Side-chain changes in a minibinder against a UspA domain-containing protein

The target was a UspA domain-containing protein from a Clostridiaceae bacterium, modelled with the sequence: MKTRKQERKKTVLVWVTNPDACQSIVSAGRKLADDNKVELVIVSIQGSIKGDWNNRASDLKKLSEAAKSADAELTVVYSDDMYEAAHDTIKRFKPMIMVTGLPGNLGAGSFLEQIMNMAPGVPIYSVDMKENMKRLDTISLRIS

The starting design was an 83-residue minibinder: RFRLRIFIYALLKLINKEMKKKGTELTEEEFKEIKQFLKFAIEELEEYIKKGEDDDEFEETLQAMKKAYKKIKKKNKEAKKKQ

Backbone model:
């Protein structure tokens, strides 16, 4: 008879915004997930606007290859409402840690700020191309 | 453990939006591109399921994608006849 309390399923969630440059981010996420003994999930929210369908297929292939190499769960969401999709993703996976690439243009910074608001108390780390991590906060996003 | 999830509702909504934006006037090449995308996504999900993952959500997703693929394949064939 199994009497142990099942711990809540926890994850390290990696946000991939650029499938072409995700290997360092995914690798850092795998290390964090292993260190914390939790599953690694990779999430990419793809815009639903106009399809270059060949590019969509290429992006899916790159994401799938990265997830396979990291032994991670991959979720790809095609949505016109990026914030709703992110909220549903966070609710579904209940991450204990989130990982992303470097904040880029204004849109990426705004997305990260919204994610911080959606999951208060969940640390978010940015990862550079050398796999160095920095914890993000609202002040860091405004200065960067 | 590799798992692949595609939120098929949003994907099918996107495909339907593209089809409605152009009505029945999508070109043969556009239908072909959508068909190829669906074929790749179906193959990836099928490979994942064969690795022994028991997940009803994946099976439902696979069936919905196959249904969409059949619809797109039919429309591609119809567009080809109009040439």
């Amino acid at each position: 008879m199994k009497t142990r309390k099942q711990e809540r399923k926890k994850t390290v969630l990696v946000w991939v915004t650029n499938p072409d440059a995700c290997q360092s981010i995914v690798s850092a996420g795998r290390k964090l997930a292993d260190d914390n003994k939790v599953e690694l999930v990779i999430v990419s929210i793809q815009g639903s606007i106009k399809g270059d369908w060949n590019n969509r297929a290429s992006d899916l292939k790159k994401l799938s290859e990265a997830a396979k190499s990291a032994d991670a769960e991959l979720t790809v969401v095609y949505s016109d409402d990026m914030y709703e999709a992110a909220h549903d993703t966070i609710k579904r996976f209940k991450p204990m840690i989130m990982v992303t690439g470097l904040p880029g243009n204004l849109g990426a910074g705004s997305f990260l700020e919204q994610i911080m608001n959606m999951a208060p108390g969940v640390p978010i780390y940015s990862v550079d191309m050398k796999e160095n991590m920095k914890r993000l906060d609202t002040i860091s996003l405004r200065i960067s | 453990r590799f798992r692949l999830r595609i939120f098929i509702y949003a994907l099918l909504k996107l495909i339907n939006k593209e089809m409605k934006k152009k009505g029945t006037e999508l070109t043969e090449e556009e239908f072909k591109e959508i068909k190829q995308f669906l074929k790749f996504a179906i193959e990836e999900l099928e490979e994942y399921i064969k690795k022994g993952e028991d997940d009803d959500e994946f099976e439902e997703t696979l069936q919905a994608m196959k249904k969409a693929y059949k619809k797109i394949k039919k429309k591609n064939k119809e567009a080809k006849k109009k040439q």

The site comprised a target strand running from Glu73 to Ser79 and the helices on either side, one bearing Trp53, Ala57, Leu60 and Lys61, the other Glu84, Asp88 and Arg92. The binder paired its short N-terminal strand with the target strand and laid its first two helices around target Trp53 and Tyr78. All structures and binding effects described here were computed, and none was measured. Each candidate was made from, and compared with, the best design so far, termed the reference.

The first candidate carried F37W in the binder's second helix, where Phe37 lay among target Trp53, Arg56, Ala57, Leu60 and Tyr78. The change was predicted to be deleterious. No reliable binding mode emerged, possibly because the larger indole did not fit.

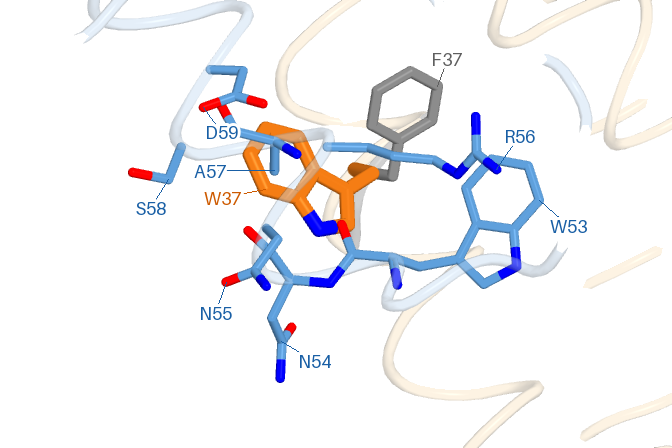
F37W overlaid on the reference near target Trp53, Arg56 and Ala57, with the old side chain gray, the new one orange and target residues blue. These views use one predicted model apiece and draw its polar contacts as dashes; some don't hold up in repeat predictions, and the text doesn't count them.

F37L put a branched aliphatic side chain in place of the same ring. Computed binding went down. The binder could not be placed with confidence, suggesting that hydrophobicity alone was insufficient in this pocket.

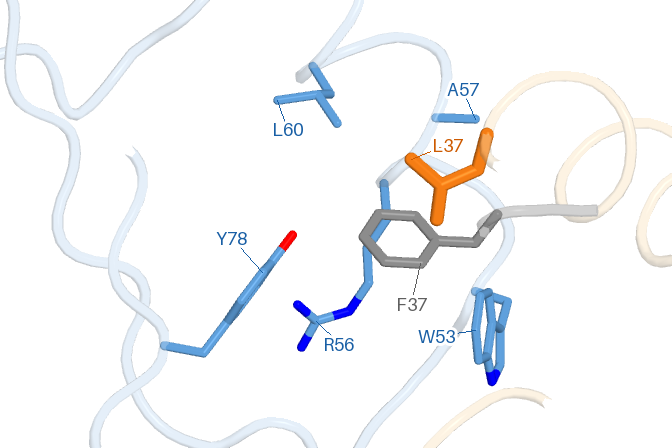
F37L with target Trp53, Leu60 and Tyr78.

F37S exchanged that ring for a small polar group. Predicted binding was reduced, and the complex was again uncertain. Serine presumably left most of the pocket empty.

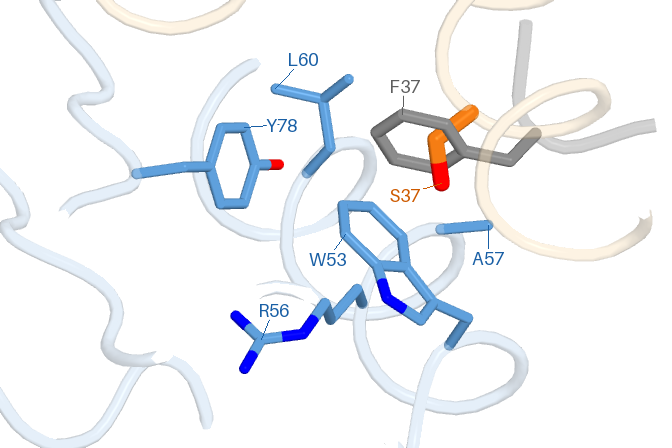
F37S beside target Trp53, Ala57 and Tyr78.

In the binder's first helix, A10K replaced an alanine that rested on target Tyr78. The change was predicted to be beneficial, and this candidate became the reference. Lys10 formed a salt bridge with target Glu84, which probably outweighed the loss of a hydrogen bond from binder Glu18 to the backbone of target Gly51.

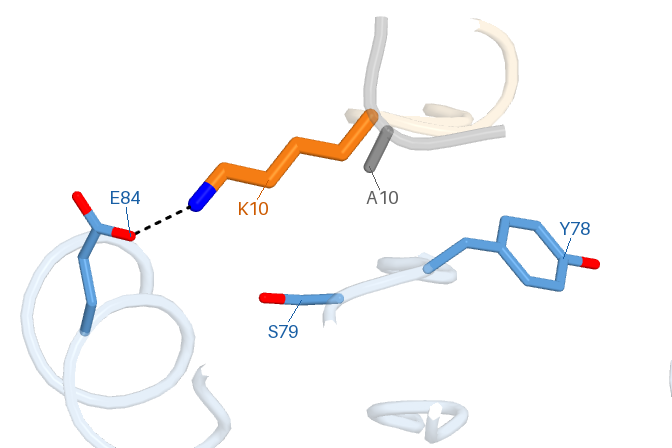
A10K with target Tyr78, Ser79 and Glu84.

R1G removed the side chain of the binder's first residue, which only grazed target Asp71. It was predicted to impair binding. The model gave no dependable pose, a result that so marginal a contact did not explain.

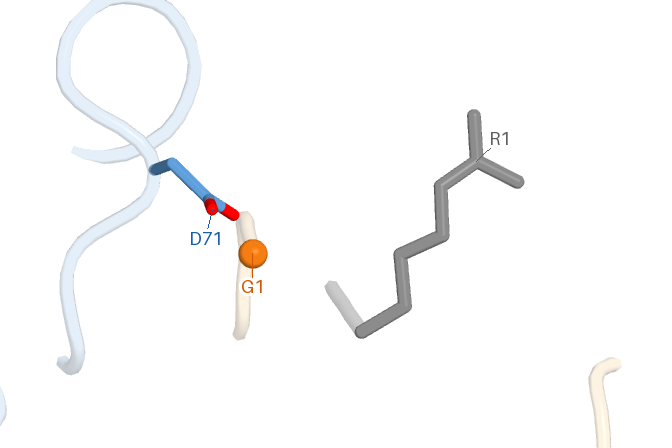
R1G overlaid on the reference near target Asp71.

L11W enlarged a first-helix leucine that sat against target Trp53 and Tyr78. This change was expected to hurt binding. The binder's position became uncertain, perhaps because tryptophan crowded the two target rings.

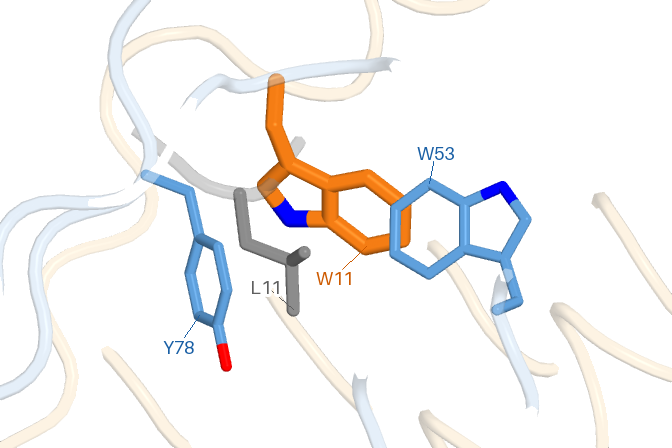
L11W beside target Trp53 and Tyr78.

E33K reversed the charge of a second-helix glutamate that touched and hydrogen-bonded to target Asn54. Computed binding went down, with no well-defined complex. Lysine cannot accept a hydrogen bond as a carboxylate does, which may have cost the link to Asn54.

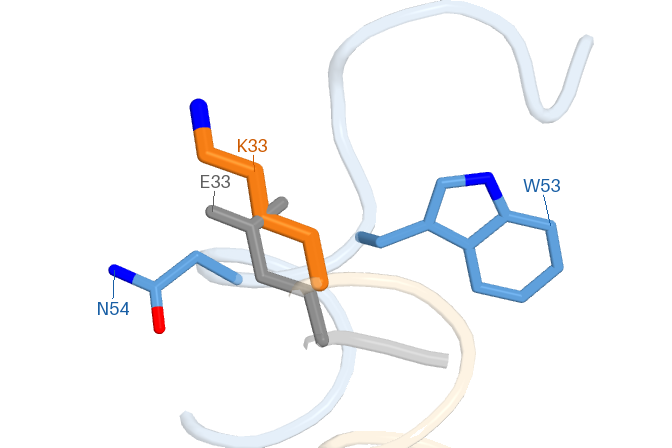
E33K with target Trp53 and Asn54.

Further along that helix, F40V shortened a residue lying on target Leu60 and Lys61. Predicted binding was improved, and the change was kept alongside A10K. Val40 contacted target Ala57 and Lys61, while binder Leu11 and Leu14 lost contact with target Trp53. The compact side chain may have let the helices settle together more comfortably.

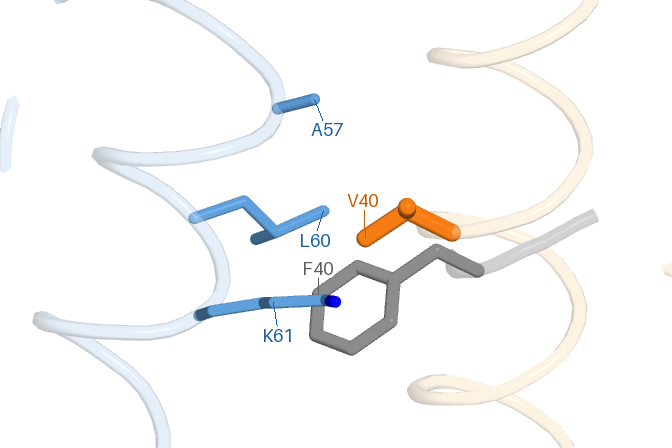
F40V with target Ala57, Leu60 and Lys61.

I15N introduced an amide in the first helix, where Ile15 had leaned on target Trp53. It was predicted to be strongly deleterious. No credible pose remained, consistent with a need for nonpolar cover over the target's indole.

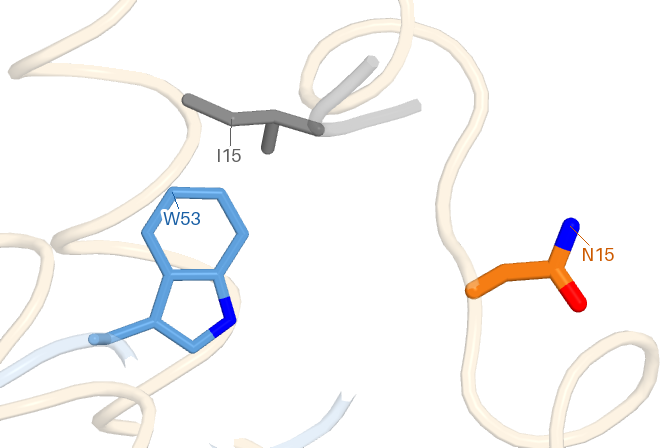
I15N overlaid on the reference near target Trp53.

F37M placed a flexible thioether where the binder's phenyl ring now met target Trp53, Arg56, Ala57 and Tyr78. Predicted binding was reduced. Met37 kept these neighbours and binder Val40 reached target Leu60, but the bridge from binder Lys10 to target Glu84 was lost. A flat, rigid ring probably filled the pocket better.

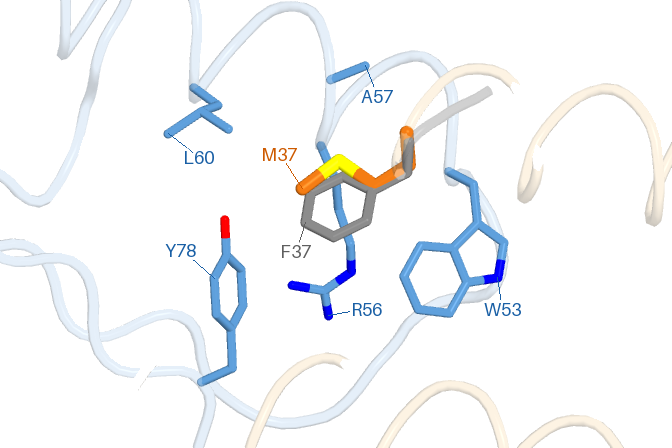
F37M among target Trp53, Arg56, Ala57 and Tyr78.

Y9F removed the hydroxyl from binder Tyr9, a first-helix residue that touched target Val77 and made backbone hydrogen bonds with Val76 and Tyr78. The change was predicted to be neutral and was not retained. Phe9 had no persistent target contact, while binder Arg5 and Phe7 approached target Arg92. The hydroxyl apparently contributed little.

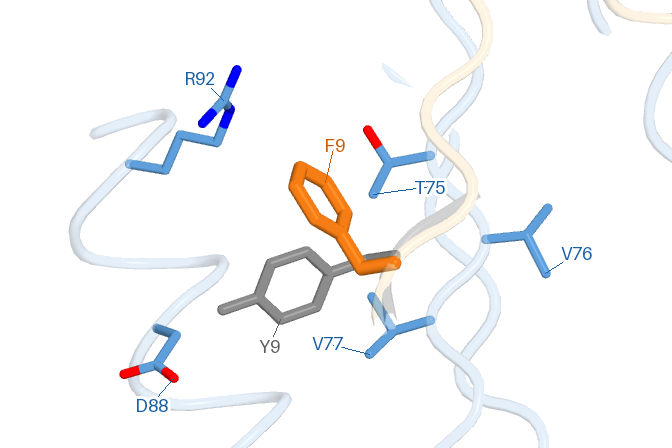
Y9F with target Val76, Val77 and Arg92.

F37E substituted a carboxylate for the ring held between target Trp53, Arg56, Ala57 and Tyr78. Computed binding went down sharply, and no trustworthy complex was obtained. Burying a charge likely cost more than any pairing with Arg56 could repay.

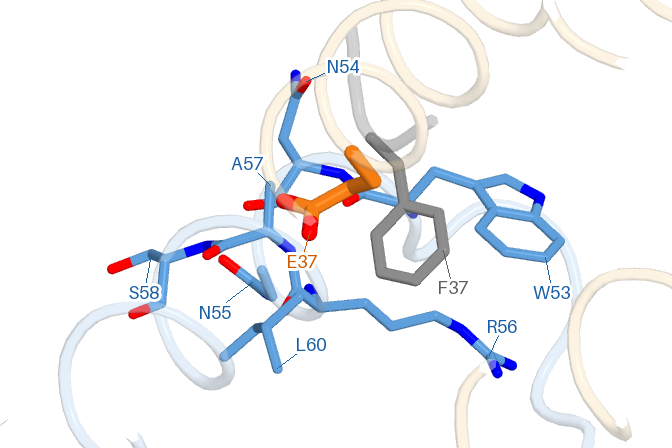
F37E overlaid on the reference near target Trp53, Arg56 and Ala57.

V40S made the binder residue facing target Ala57 and Lys61 smaller and polar. It was predicted to impair binding severely. Ser40 only brushed target Ala57, Leu60 and Lys61, and binder Tyr9 lost its backbone bond to target Val76. Despite added packing by binder Phe2 and Leu4, the interface seemed to require a nonpolar group at position 40.

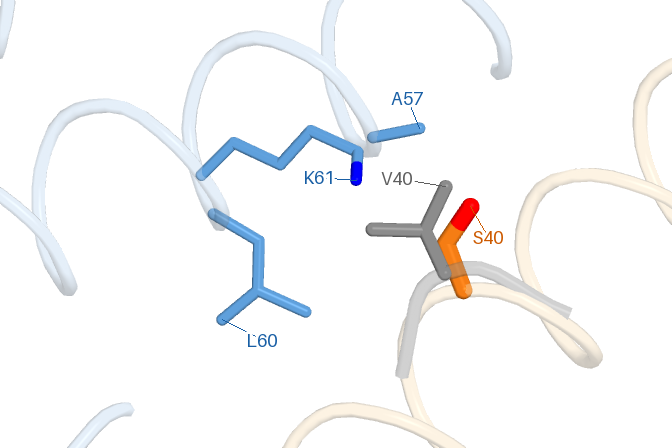
V40S facing target Ala57, Leu60 and Lys61.

L14A truncated a first-helix leucine in contact with target Tyr78. Predicted binding was essentially unchanged, so the reference stood. Ala14 skimmed target Ile49 and Tyr78, and binder Glu33 gained contact with target Trp53. Bulk at position 14 thus appeared dispensable.

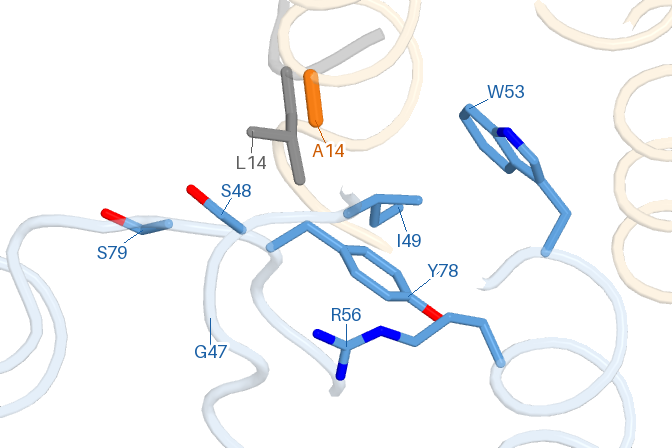
L14A with target Ile49, Trp53 and Tyr78.

In the binder's strand, R3K replaced an arginine that scarcely reached target Ala72 and Glu73. The change was expected to help binding and joined A10K and F40V in the reference. Lys3 lay against target Glu73 and formed a backbone hydrogen bond with Leu74. Binder Arg5 gained a salt bridge to Glu73, and binder Leu11 returned to target Trp53. Lysine may have allowed closer strand pairing while preserving the charge.

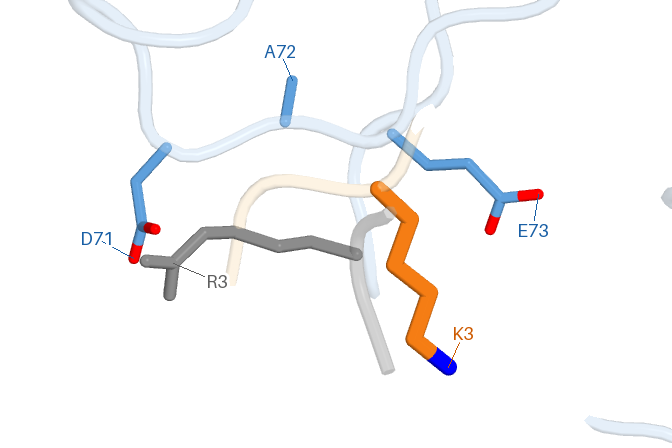
R3K with target Asp71, Ala72 and Glu73.

F7E altered the loop after the binder's strand, where Phe7 covered target Thr75, Val77 and Arg92 and shared a backbone hydrogen bond with Val76. Computed binding went up, and the candidate became the reference. Glu7 kept the backbone bond and the Val77 contact. Binder Lys10 moved its salt bridge from target Glu84 to Asp88 and touched Ala85, while binder Arg5 lost its bridge to target Glu73 and settled against Arg92. An acidic residue may have eased repulsion between these arginines.

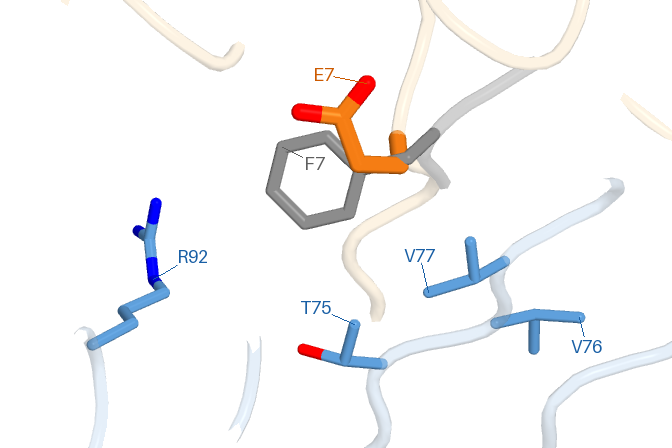
F7E beside target Thr75, Val77 and Arg92.

L14H put an imidazole where binder Leu14 now touched target Trp53, Tyr78 and Asp80. It was predicted to be deleterious. His14 contacted target Ile49 instead, and binder Lys10 lost its hold on target Val77, Ala85 and Asp88. New contacts, including a salt bridge from binder Glu7 to target Arg92, apparently did not compensate.

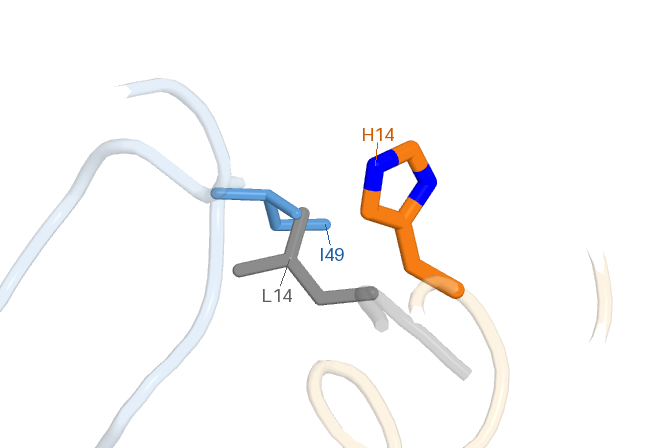
L14H near target Ile49, with the reference binder overlaid on the new pose.

R1G was applied to the updated reference, in which Arg1 formed a backbone hydrogen bond with target Asp71. Predicted binding was about the same, and arginine was retained. Gly1 made only glancing contact with target Asp71, Ala72 and Glu73. The contrast with the earlier R1G candidate suggested that the effect depended on the surrounding sequence.

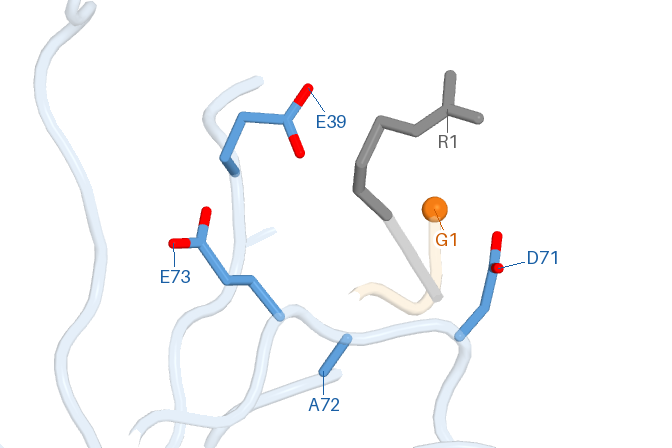
R1G with target Asp71, Ala72 and Glu73.

L14I exchanged the binder leucine touching target Trp53, Tyr78 and Asp80 for its β-branched isomer. The change was predicted to be neutral and was not carried forward. Ile14 met target Trp53 and Ser79, while binder Lys10 lost contact with target Ala85. The position seemed to accept aliphatic side chains of varied shape.

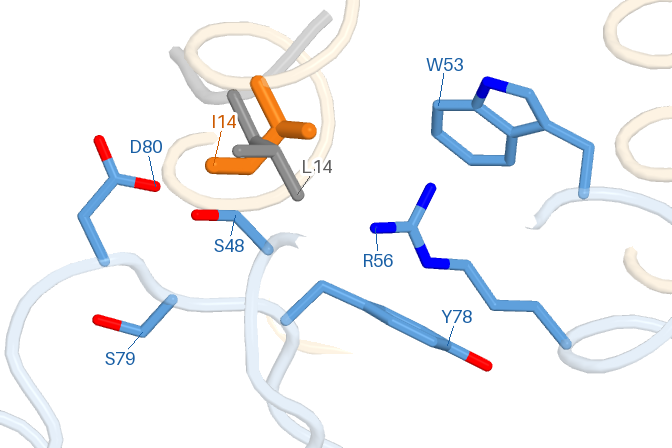
L14I with target Trp53, Tyr78, Ser79 and Asp80.

The best design overall combined R3K, F7E, A10K and F40V. Its predicted binding was greatly improved over the start, and its interface was modelled with confidence. Its sequence was: RFKLRIEIYKLLKLINKEMKKKGTELTEEEFKEIKQFLKVAIEELEEYIKKGEDDDEFEETLQAMKKAYKKIKKKNKEAKKKQ

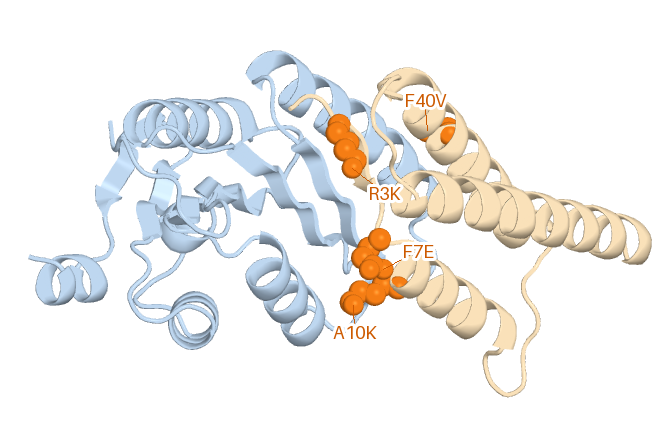
The final complex, with the target pale blue, the binder pale orange and side chains that differ from the start as orange spheres.

Taken together, the predictions favored a binder that paired its backbone with target Leu74 and Val76 and surrounded target Trp53 and Tyr78 with well-fitted nonpolar groups. Binder Phe37 was preferred to every replacement tried, with Leu11 and Ile15 supporting the same patch, and position 40 was best served by a compact valine. Around this core, the favored binder residues were lysine at position 3 beside target Glu73, lysine at 10 near target Glu84 and Asp88, glutamate at 7 near target Arg92, and glutamate at 33 against target Asn54. Binder position 14 tolerated alanine, leucine or isoleucine. The predictions argued against tryptophan at 11, histidine at 14 and lysine at 33, and most strongly against asparagine at 15, glutamate at 37 and serine at 40, each of which put a polar group in place of a nonpolar contact.